Biochemist: The target is a tail protein from Thalassospira: MALKSPLPYGTDKTLDKITVRRPLSGDLRGVKLTQLAELDTNVLFILLPRITMPAINESHVQQLDARDALAIMQEISVNFFTE

The starting binder is an antibody Fv, numbered sequentially along each chain: VH: QVQLQQSDAELVKPGASVKISCKASGYTFTDRPMHWVKQKPEQGLEWIGYILAEEDFTKYNEKFKGKATLTADKSSSTAYMQLNSLTSEDSAVYFCKMTRPRYWGQGTTLTVSS VL: DIVMTQSQKFMSTSLGNRVSVTCKASQNVNKYLAWFQQKPGQSPKTLIYSASTRHSGVPDRFTGSGSGTDFTLTINNVQSEDLAEYFCQQSIKLPLTFGGGTKLEIK

Predicted structure:
Amino acid sequence: MALKSPLPYGTDKTLDKITVRRPLSGDLRGVKLTQLAELDTNVLFILLPRITMPAINESHVQQLDARDALAIMQEISVNFFTE
Amino acid sequence: QVQLQQSDAELVKPGASVKISCKASGYTFTDRPMHWVKQKPEQGLEWIGYILAEEDFTKYNEKFKGKATLTADKSSSTAYMQLNSLTSEDSAVYFCKMTRPRYWGQGTTLTVSS
Amino acid sequence: DIVMTQSQKFMSTSLGNRVSVTCKASQNVNKYLAWFQQKPGQSPKTLIYSASTRHSGVPDRFTGSGSGTDFTLTINNVQSEDLAEYFCQQSIKLPLTFGGGTKLEIK
Repeated sequence: MALKSPLPYGTDKTLDKITVRRPLSGDLRGVKLTQLAELDTNVLFILLPRITMPAINESHVQQLDARDALAIMQEISVNFFTE
Repeated sequence: QVQLQQSDAELVKPGASVKISCKASGYTFTDRPMHWVKQKPEQGLEWIGYILAEEDFTKYNEKFKGKATLTADKSSSTAYMQLNSLTSEDSAVYFCKMTRPRYWGQGTTLTVSS
Repeated sequence: DIVMTQSQKFMSTSLGNRVSVTCKASQNVNKYLAWFQQKPGQSPKTLIYSASTRHSGVPDRFTGSGSGTDFTLTINNVQSEDLAEYFCQQSIKLPLTFGGGTKLEIK
């Protein structure tokens, strides 16, 4: 998915896009499913390090533009709950 | 191999209540949503709501609040939908549906007739 | 609520032809659009999700396209088993809503 705000990545890189794969049951450890259903973006700090390509850490998650965070959360929630 | 087996067709009188069951076999459904959908000829499909049984969590289409109540029995892997105060408008085929994996039950025909 | 409109209620075609079933959303649903097939006397089956992703076991002659408000299900090389009704569904917002359906007839 393309980012509205490029994410700093390493020393000389920025990410213009990241790939978010479908979470498996192991990826959901420590995650309440109601958080996903209600679009609670705090869950991204737990999930994204586990399911992104290239892998991002919690510091990167903190730097996500709010619009990008919500878009990612919507993608995960729709894939899991409604589609 | 997952199957969603729904209860048999029902013929009921106006004003009664009915409880339709949906049993998941070969798979536990409680940690994923179970949806319910109403189908009437010429009116198409309407989403009723879903239940996430593991967390005792439900979402309803506002149109069906007060009409439908979604529950589940975790020990038997069975979801239920109760429909109250039945009228002829409730005559339809009702489906349960999972999103993980993407399967539909065979449908339960409800006929409300005086 | 998001209204999903399938303007063609009936379509007729011949074996081997290409047909396109259209679906319009009353507001932007991004790619969060699914297509279902319902054969006579059967429950619906998922064909496509996320606008263009085929569900497991769906023949590649079924393709989905579009984003935002305008979506198309294309059936190439129509086979006799494609006699069915086809529905779209948006998945972005509750309540989930469906198109009115398109019945495909094969001459």

Where is the site?

Structural biologist: It spans target helices around Leu33 and from Gln74 to Thr82, plus loop residue Arg22 and terminal Glu83. All structures and binding outcomes here are computed, not measured.

Biochemist: The first round is light-chain S91K in CDR-L3, where serine hydrogen-bonds to target Thr82 and touches Glu83. Does it strengthen or weaken the complex?

Structural biologist: Neither, by prediction, so the start remains the incumbent. Lysine keeps those contacts without forming a salt bridge.

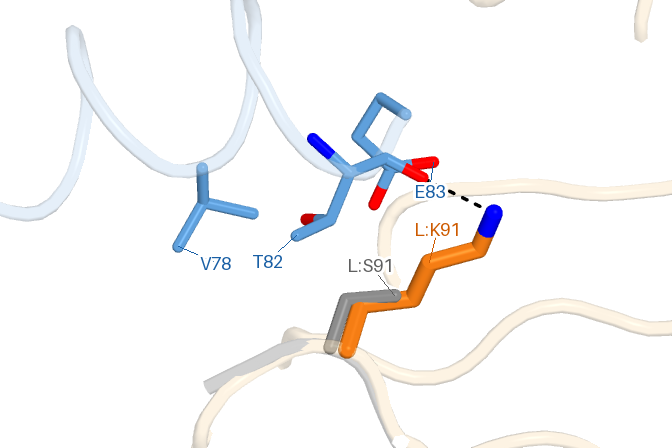
Light-chain S91K beside target Thr82 and Glu83, with the old side chain gray, the new orange and the target blue. Dashes in these pictures mark polar contacts in a single prediction; the text goes by what most predictions agree on, which may be fewer bonds.

Biochemist: Heavy-chain P33R replaces a CDR-H1 proline resting against target Phe80 and Phe81. Would it outcompete the incumbent?

Structural biologist: No, it is predicted to lose badly. No reliable pose emerges; a long, charged side chain probably suits this aromatic patch poorly.

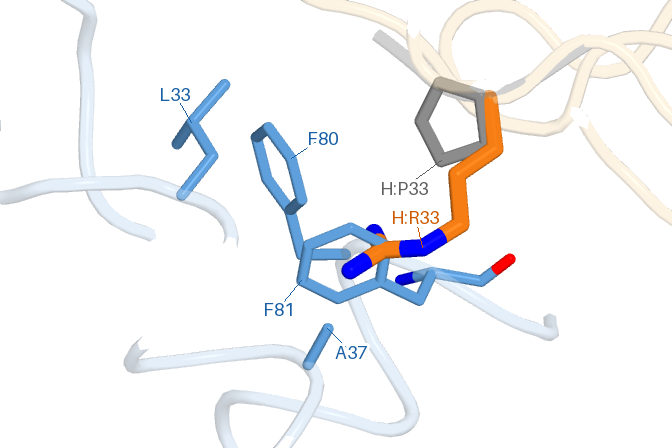
Heavy-chain P33R, overlaid on the earlier pose, near target Phe80 and Phe81.

Biochemist: Take heavy-chain Y50G/R102Y with light-chain S91R/L94I. The original heavy-chain pair contacts target Phe81 and Glu83 respectively; the serine holds Thr82, which the leucine grazes. Which way does binding move?

Structural biologist: Downward, as modelled. The pose is uncertain; losing tyrosine's packing may contribute, but no edit is isolated.

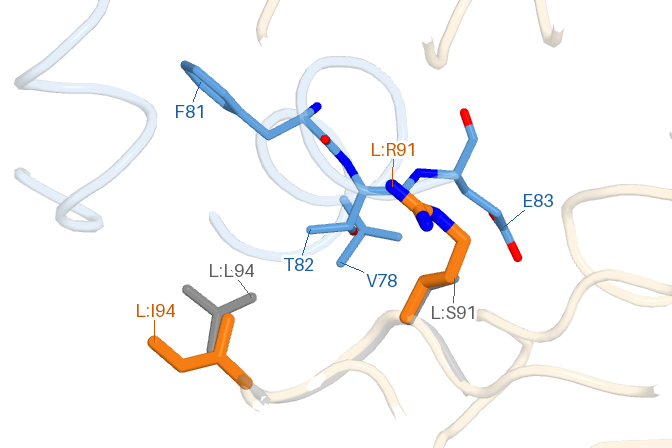
Light-chain S91R/L94I, overlaid on the earlier pose, near target Thr82 and Glu83.

Biochemist: Light-chain Y32N/Q89S replaces a CDR-L1 tyrosine contacting target Gln74, Glu75 and Val78, and a glutamine skimming Thr82. Stronger or weaker?

Structural biologist: Much weaker, by prediction. The placement is unreliable, perhaps because asparagine cannot cover the helix as the ring does.

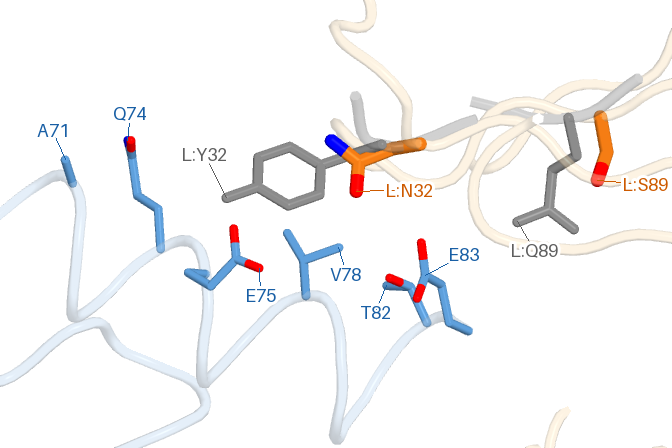
Light-chain Y32N/Q89S near target Glu75, Val78 and Thr82.

Biochemist: Light-chain L33R/S91K revisits the serine on target Thr82 and replaces a CDR-L1 leucine whose backbone hydrogen-bonds to Glu83. Would it beat the incumbent?

Structural biologist: Yes, it is expected to, and both edits stay. Light-chain Lys91 now forms a salt bridge with target Glu83. Lysine alone gives no gain, so the arginine, which has no stable target contact, may help position it.

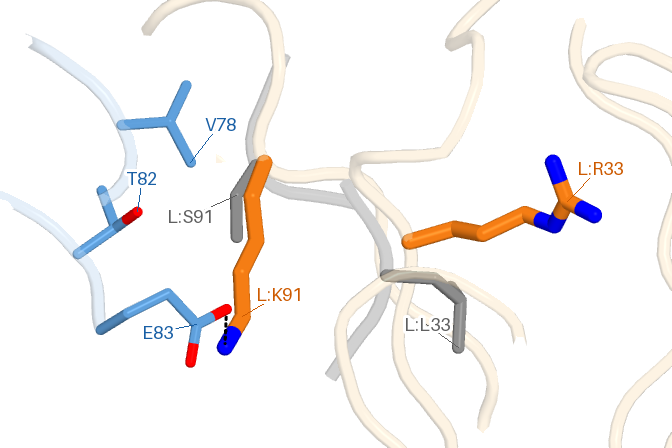
Light-chain L33R/S91K near target Thr82 and Glu83.

Biochemist: Light-chain N30R/I92M changes an asparagine without lasting contact and an isoleucine against target Gln74. Where does binding go?

Structural biologist: Predicted binding falls. Both newcomers merely brush the helix, suggesting a poor trade for isoleucine's packing.

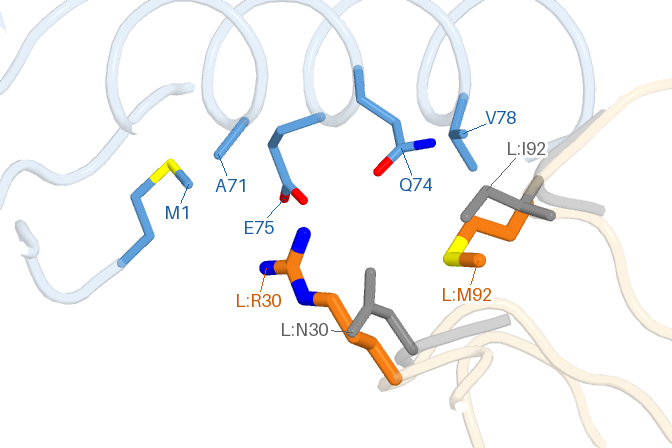
Light-chain N30R/I92M near target Gln74, Glu75 and Val78.

Biochemist: Consider heavy-chain T99H/R102Y with light-chain N30I/Y49F. The threonine, arginine and tyrosine all meet target Glu83, the arginine through a salt bridge; the asparagine has no steady partner. Does the complex strengthen?

Structural biologist: It is predicted to weaken. That bridge disappears, and histidine and phenylalanine make only glancing contact, probably leaving the target's terminus less supported.

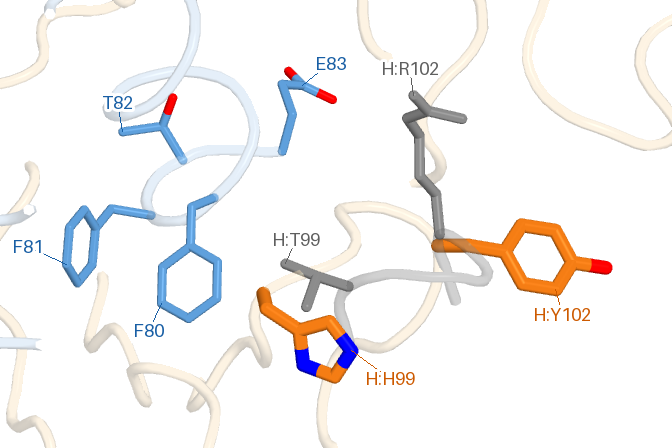
Heavy-chain T99H/R102Y near target Thr82 and Glu83.

Biochemist: Heavy-chain T99P and light-chain L96M replace residues touching target Thr82. Would this variant win?

Structural biologist: No, it is expected to lose. Both retain that contact, but heavy-chain His35 loses its own. Proline might distort CDR-H3, though methionine could also be responsible.

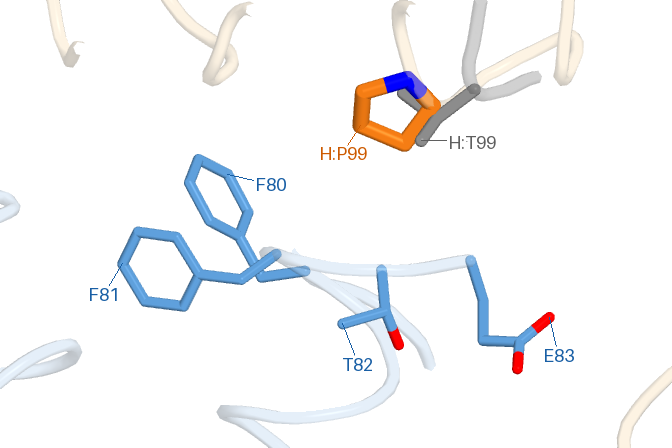
Heavy-chain T99P near target Phe81, Thr82 and Glu83.

Biochemist: Heavy-chain T99V changes that same threonine against target Thr82 and Glu83. Which direction now?

Structural biologist: Upward in the prediction, making a new incumbent. Valine keeps both contacts, and heavy-chain Leu52 picks up target Leu33. The spot seems to prefer threonine's branched shape without its hydroxyl, which is costly to bury.

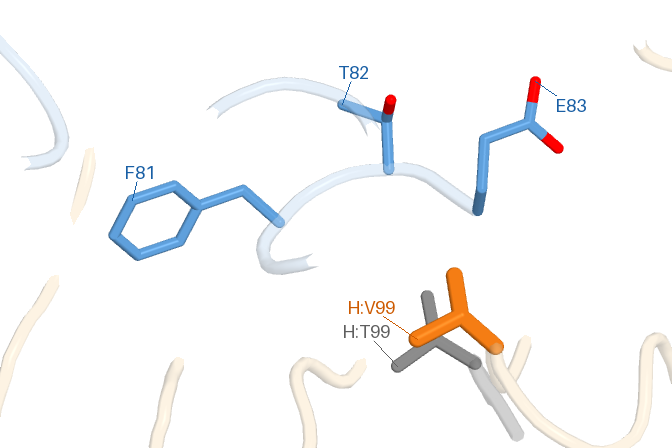
Heavy-chain T99V near target Thr82 and Glu83.

Biochemist: Light-chain Y49R/K91S replaces a framework tyrosine grazing target Glu83 and the lysine bridging to it. Does that strengthen or weaken things?

Structural biologist: It greatly weakens the modelled complex. Serine offers a hydrogen bond in place of the salt bridge, while the new arginine approaches target Arg22. Lost attraction and added repulsion may both matter.

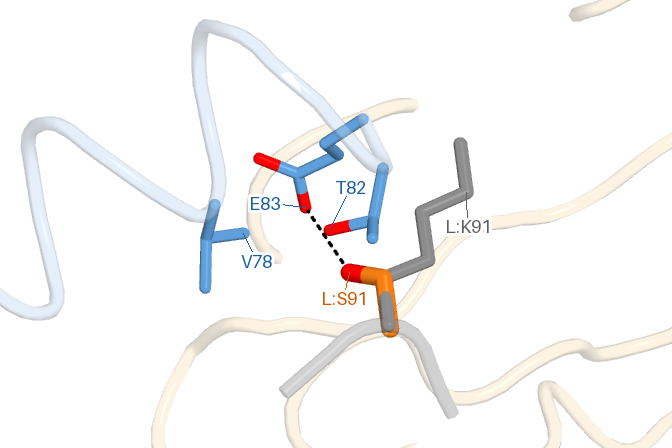
Light-chain K91S near target Thr82 and Glu83.

Biochemist: Heavy-chain R100E replaces an arginine beside target Arg22 that bonds to the Asn79 and Phe80 backbones; light-chain Y32F removes a hydroxyl at target Glu75. Would the pair outcompete the incumbent?

Structural biologist: No, the prediction has it losing. Glutamate removes the like-charge pairing and gains a backbone bond to target Glu83, and phenylalanine still packs. The old hydrogen bonds vanish, however, possibly outweighing those gains.

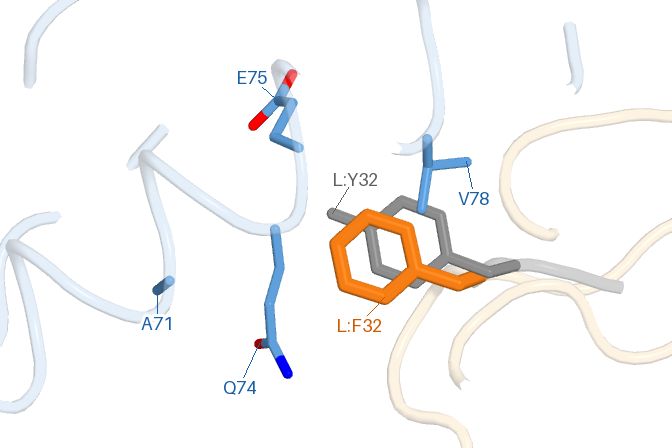
Light-chain Y32F near target Gln74, Glu75 and Val78.

Biochemist: Next is heavy-chain L52V/R100L/P101L with light-chain I92L. The old leucine touches target Leu33 and Phe80, the arginine Arg22, the isoleucine Gln74, and the proline nothing consistently. Up or down?

Structural biologist: Computed binding goes up, and all four carry forward. Heavy-chain Val52 meets target Leu33 and Phe81; heavy-chain Leu100 lies against target Arg22 and bonds backbone to backbone with Glu83. Both salt bridges to Glu83 are lost. Relieved repulsion may compensate, but no single edit can take credit.

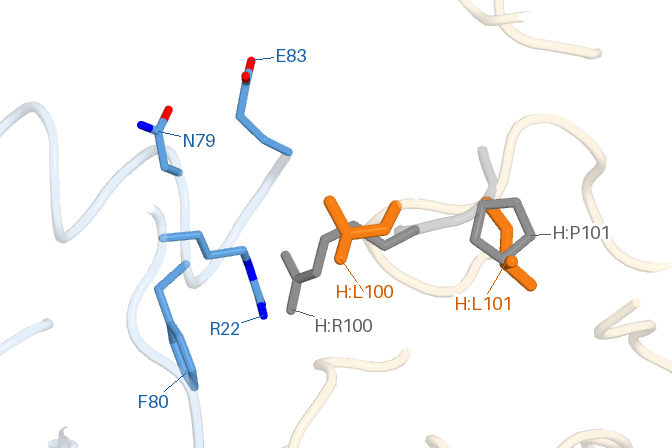
Heavy-chain R100L/P101L near target Arg22 and Glu83.

Biochemist: Heavy-chain P33F/L100Y alters contacts with target Phe80, Phe81 and Arg22, while light-chain Y32K/L92T alters those around target Gln74. Together, stronger or weaker?

Structural biologist: Far weaker, as predicted. Without a dependable pose, crowding by larger rings and loss of the light-chain tyrosine are only guesses.

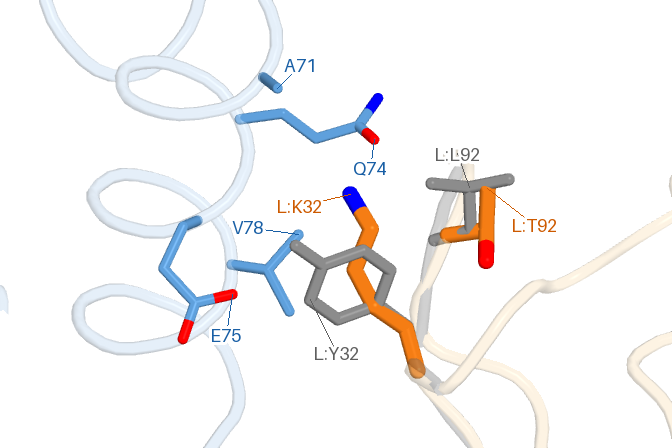
Light-chain Y32K/L92T, overlaid on the earlier pose, near target Gln74 and Glu75.

Biochemist: Heavy-chain E54L replaces a CDR-H2 glutamate lacking steady contact, and light-chain K91R the lysine on target Thr82. Would they displace the incumbent?

Structural biologist: Yes, by prediction, so both stay. Leucine reaches target Ser25, whose backbone gains a bond from heavy-chain Asp31. Arginine keeps the bond to target Thr82 and adds packing against Glu83. Either extension could help.

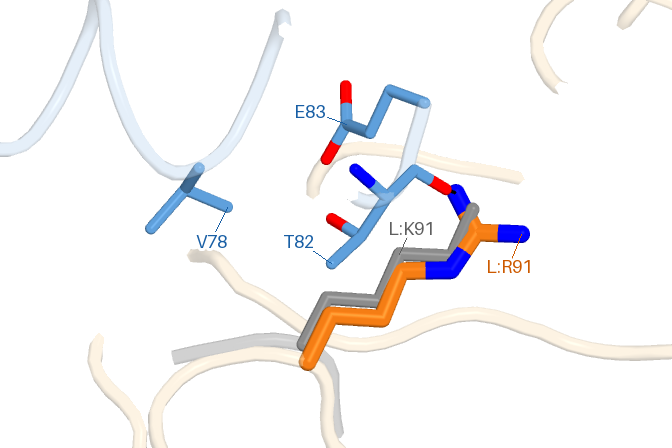
Light-chain K91R near target Thr82 and Glu83.

Biochemist: Heavy-chain L54G removes that leucine from target Ser25. How does binding shift?

Structural biologist: Downward, in the model. Glycine loses the contact and heavy-chain Asp31 its hydrogen bond, suggesting leucine steadies this edge.

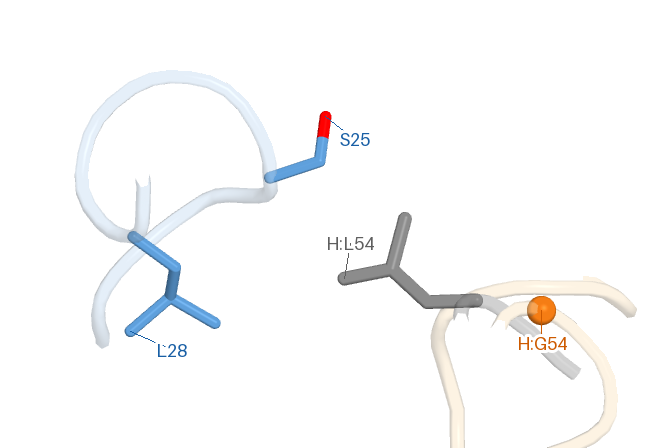
Heavy-chain L54G near target Ser25 and Leu28.

Biochemist: Heavy-chain V52P replaces the valine against target Leu33 and Phe81. Does the complex tighten or loosen?

Structural biologist: It is expected to loosen. Proline reaches only target Leu33, probably covering the hydrophobic patch less fully.

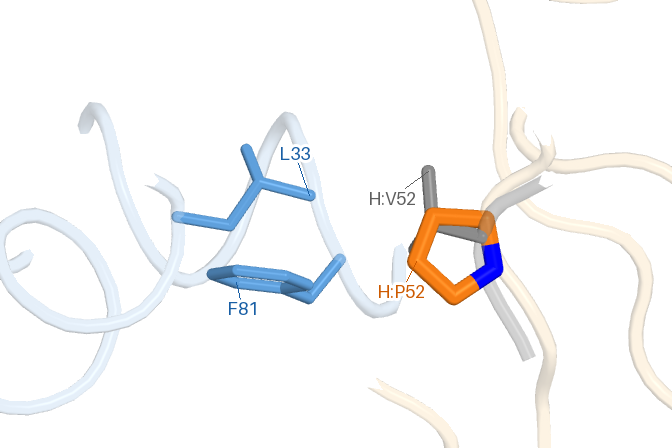
Heavy-chain V52P near target Leu33 and Phe81.

Biochemist: Heavy-chain D31S/Y50A shortens the aspartate bonded to target Ser25 and the tyrosine against Phe81. Would it come out ahead?

Structural biologist: No, it is predicted to trail. Serine makes only faint contact and alanine none that persists; both seem too short, though their effects are not separated.

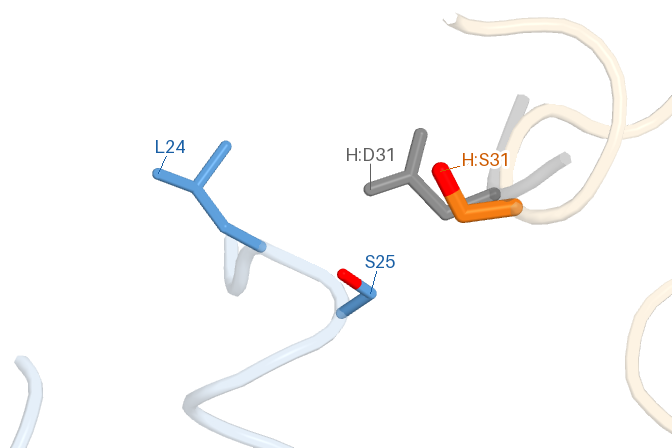
Heavy-chain D31S near target Leu24 and Ser25.

Biochemist: In heavy-chain T28N/T30A with light-chain R91K/K93I, only the old arginine steadily engages the target, at Thr82 and Glu83. Which way does binding go?

Structural biologist: No clear change is predicted, so the incumbent stays. Lysine preserves the bond to target Thr82, which may suffice, and the others remain unengaged.

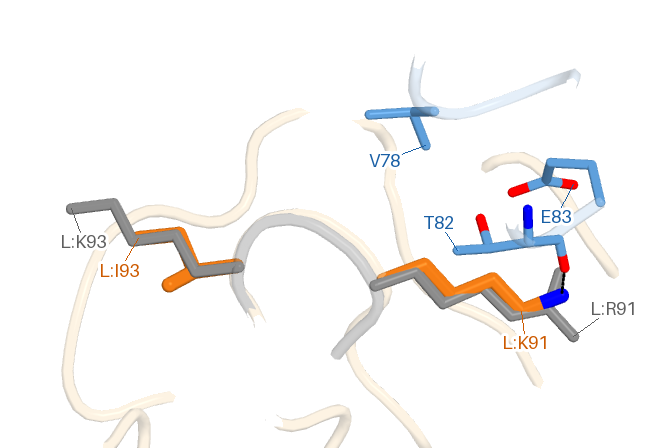
Light-chain R91K/K93I near target Thr82 and Glu83.

Biochemist: Which design is best overall?

Structural biologist: The one carrying heavy-chain L52V/E54L/T99V/R100L/P101L and light-chain L33R/S91R/I92L. It has a confidently modelled interface and is predicted to bind far better than the start: VH: QVQLQQSDAELVKPGASVKISCKASGYTFTDRPMHWVKQKPEQGLEWIGYIVALEDFTKYNEKFKGKATLTADKSSSTAYMQLNSLTSEDSAVYFCKMVLLRYWGQGTTLTVSS VL: DIVMTQSQKFMSTSLGNRVSVTCKASQNVNKYRAWFQQKPGQSPKTLIYSASTRHSGVPDRFTGSGSGTDFTLTINNVQSEDLAEYFCQQRLKLPLTFGGGTKLEIK

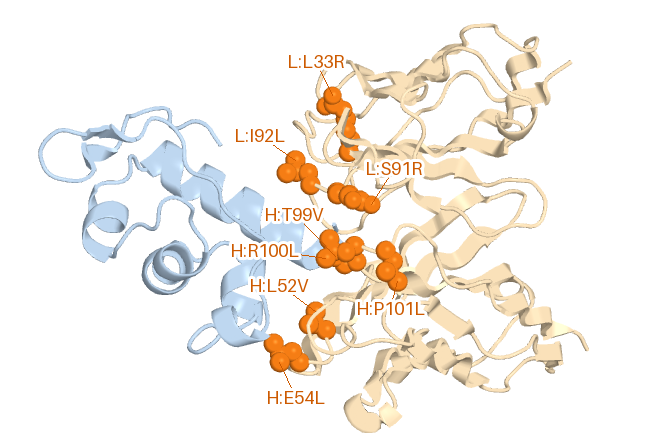
The final complex, with the target pale blue, the binder pale orange and side chains differing from the start as orange spheres.

Biochemist: What does this target want from a binder?

Structural biologist: The predictions favor enclosing target Thr82 and Glu83 with a compact, nonpolar heavy-chain Val99 and a long, positive light-chain Arg91 or Lys91, accompanied by light-chain Arg33. Uncharged heavy-chain Leu100 appears to suit the spot beside target Arg22.

They also favor hydrophobic cover over target Leu33, Phe80 and Phe81 from heavy-chain Pro33, Tyr50, Val52 and Phe57, with heavy-chain His35 bonding to the backbone there. At the edges, heavy-chain Leu54 and Asp31 hold target Ser25, while light-chain Tyr32 and Lys31 give target Glu75 a hydrogen bond and a salt bridge.

They disfavor bulk at heavy-chain position 33, proline at 52 or 99, and glycine at 54, as well as replacing the contacting tyrosines or adding positive charge near target Arg22. Several of these lessons rest on combined edits and remain tentative.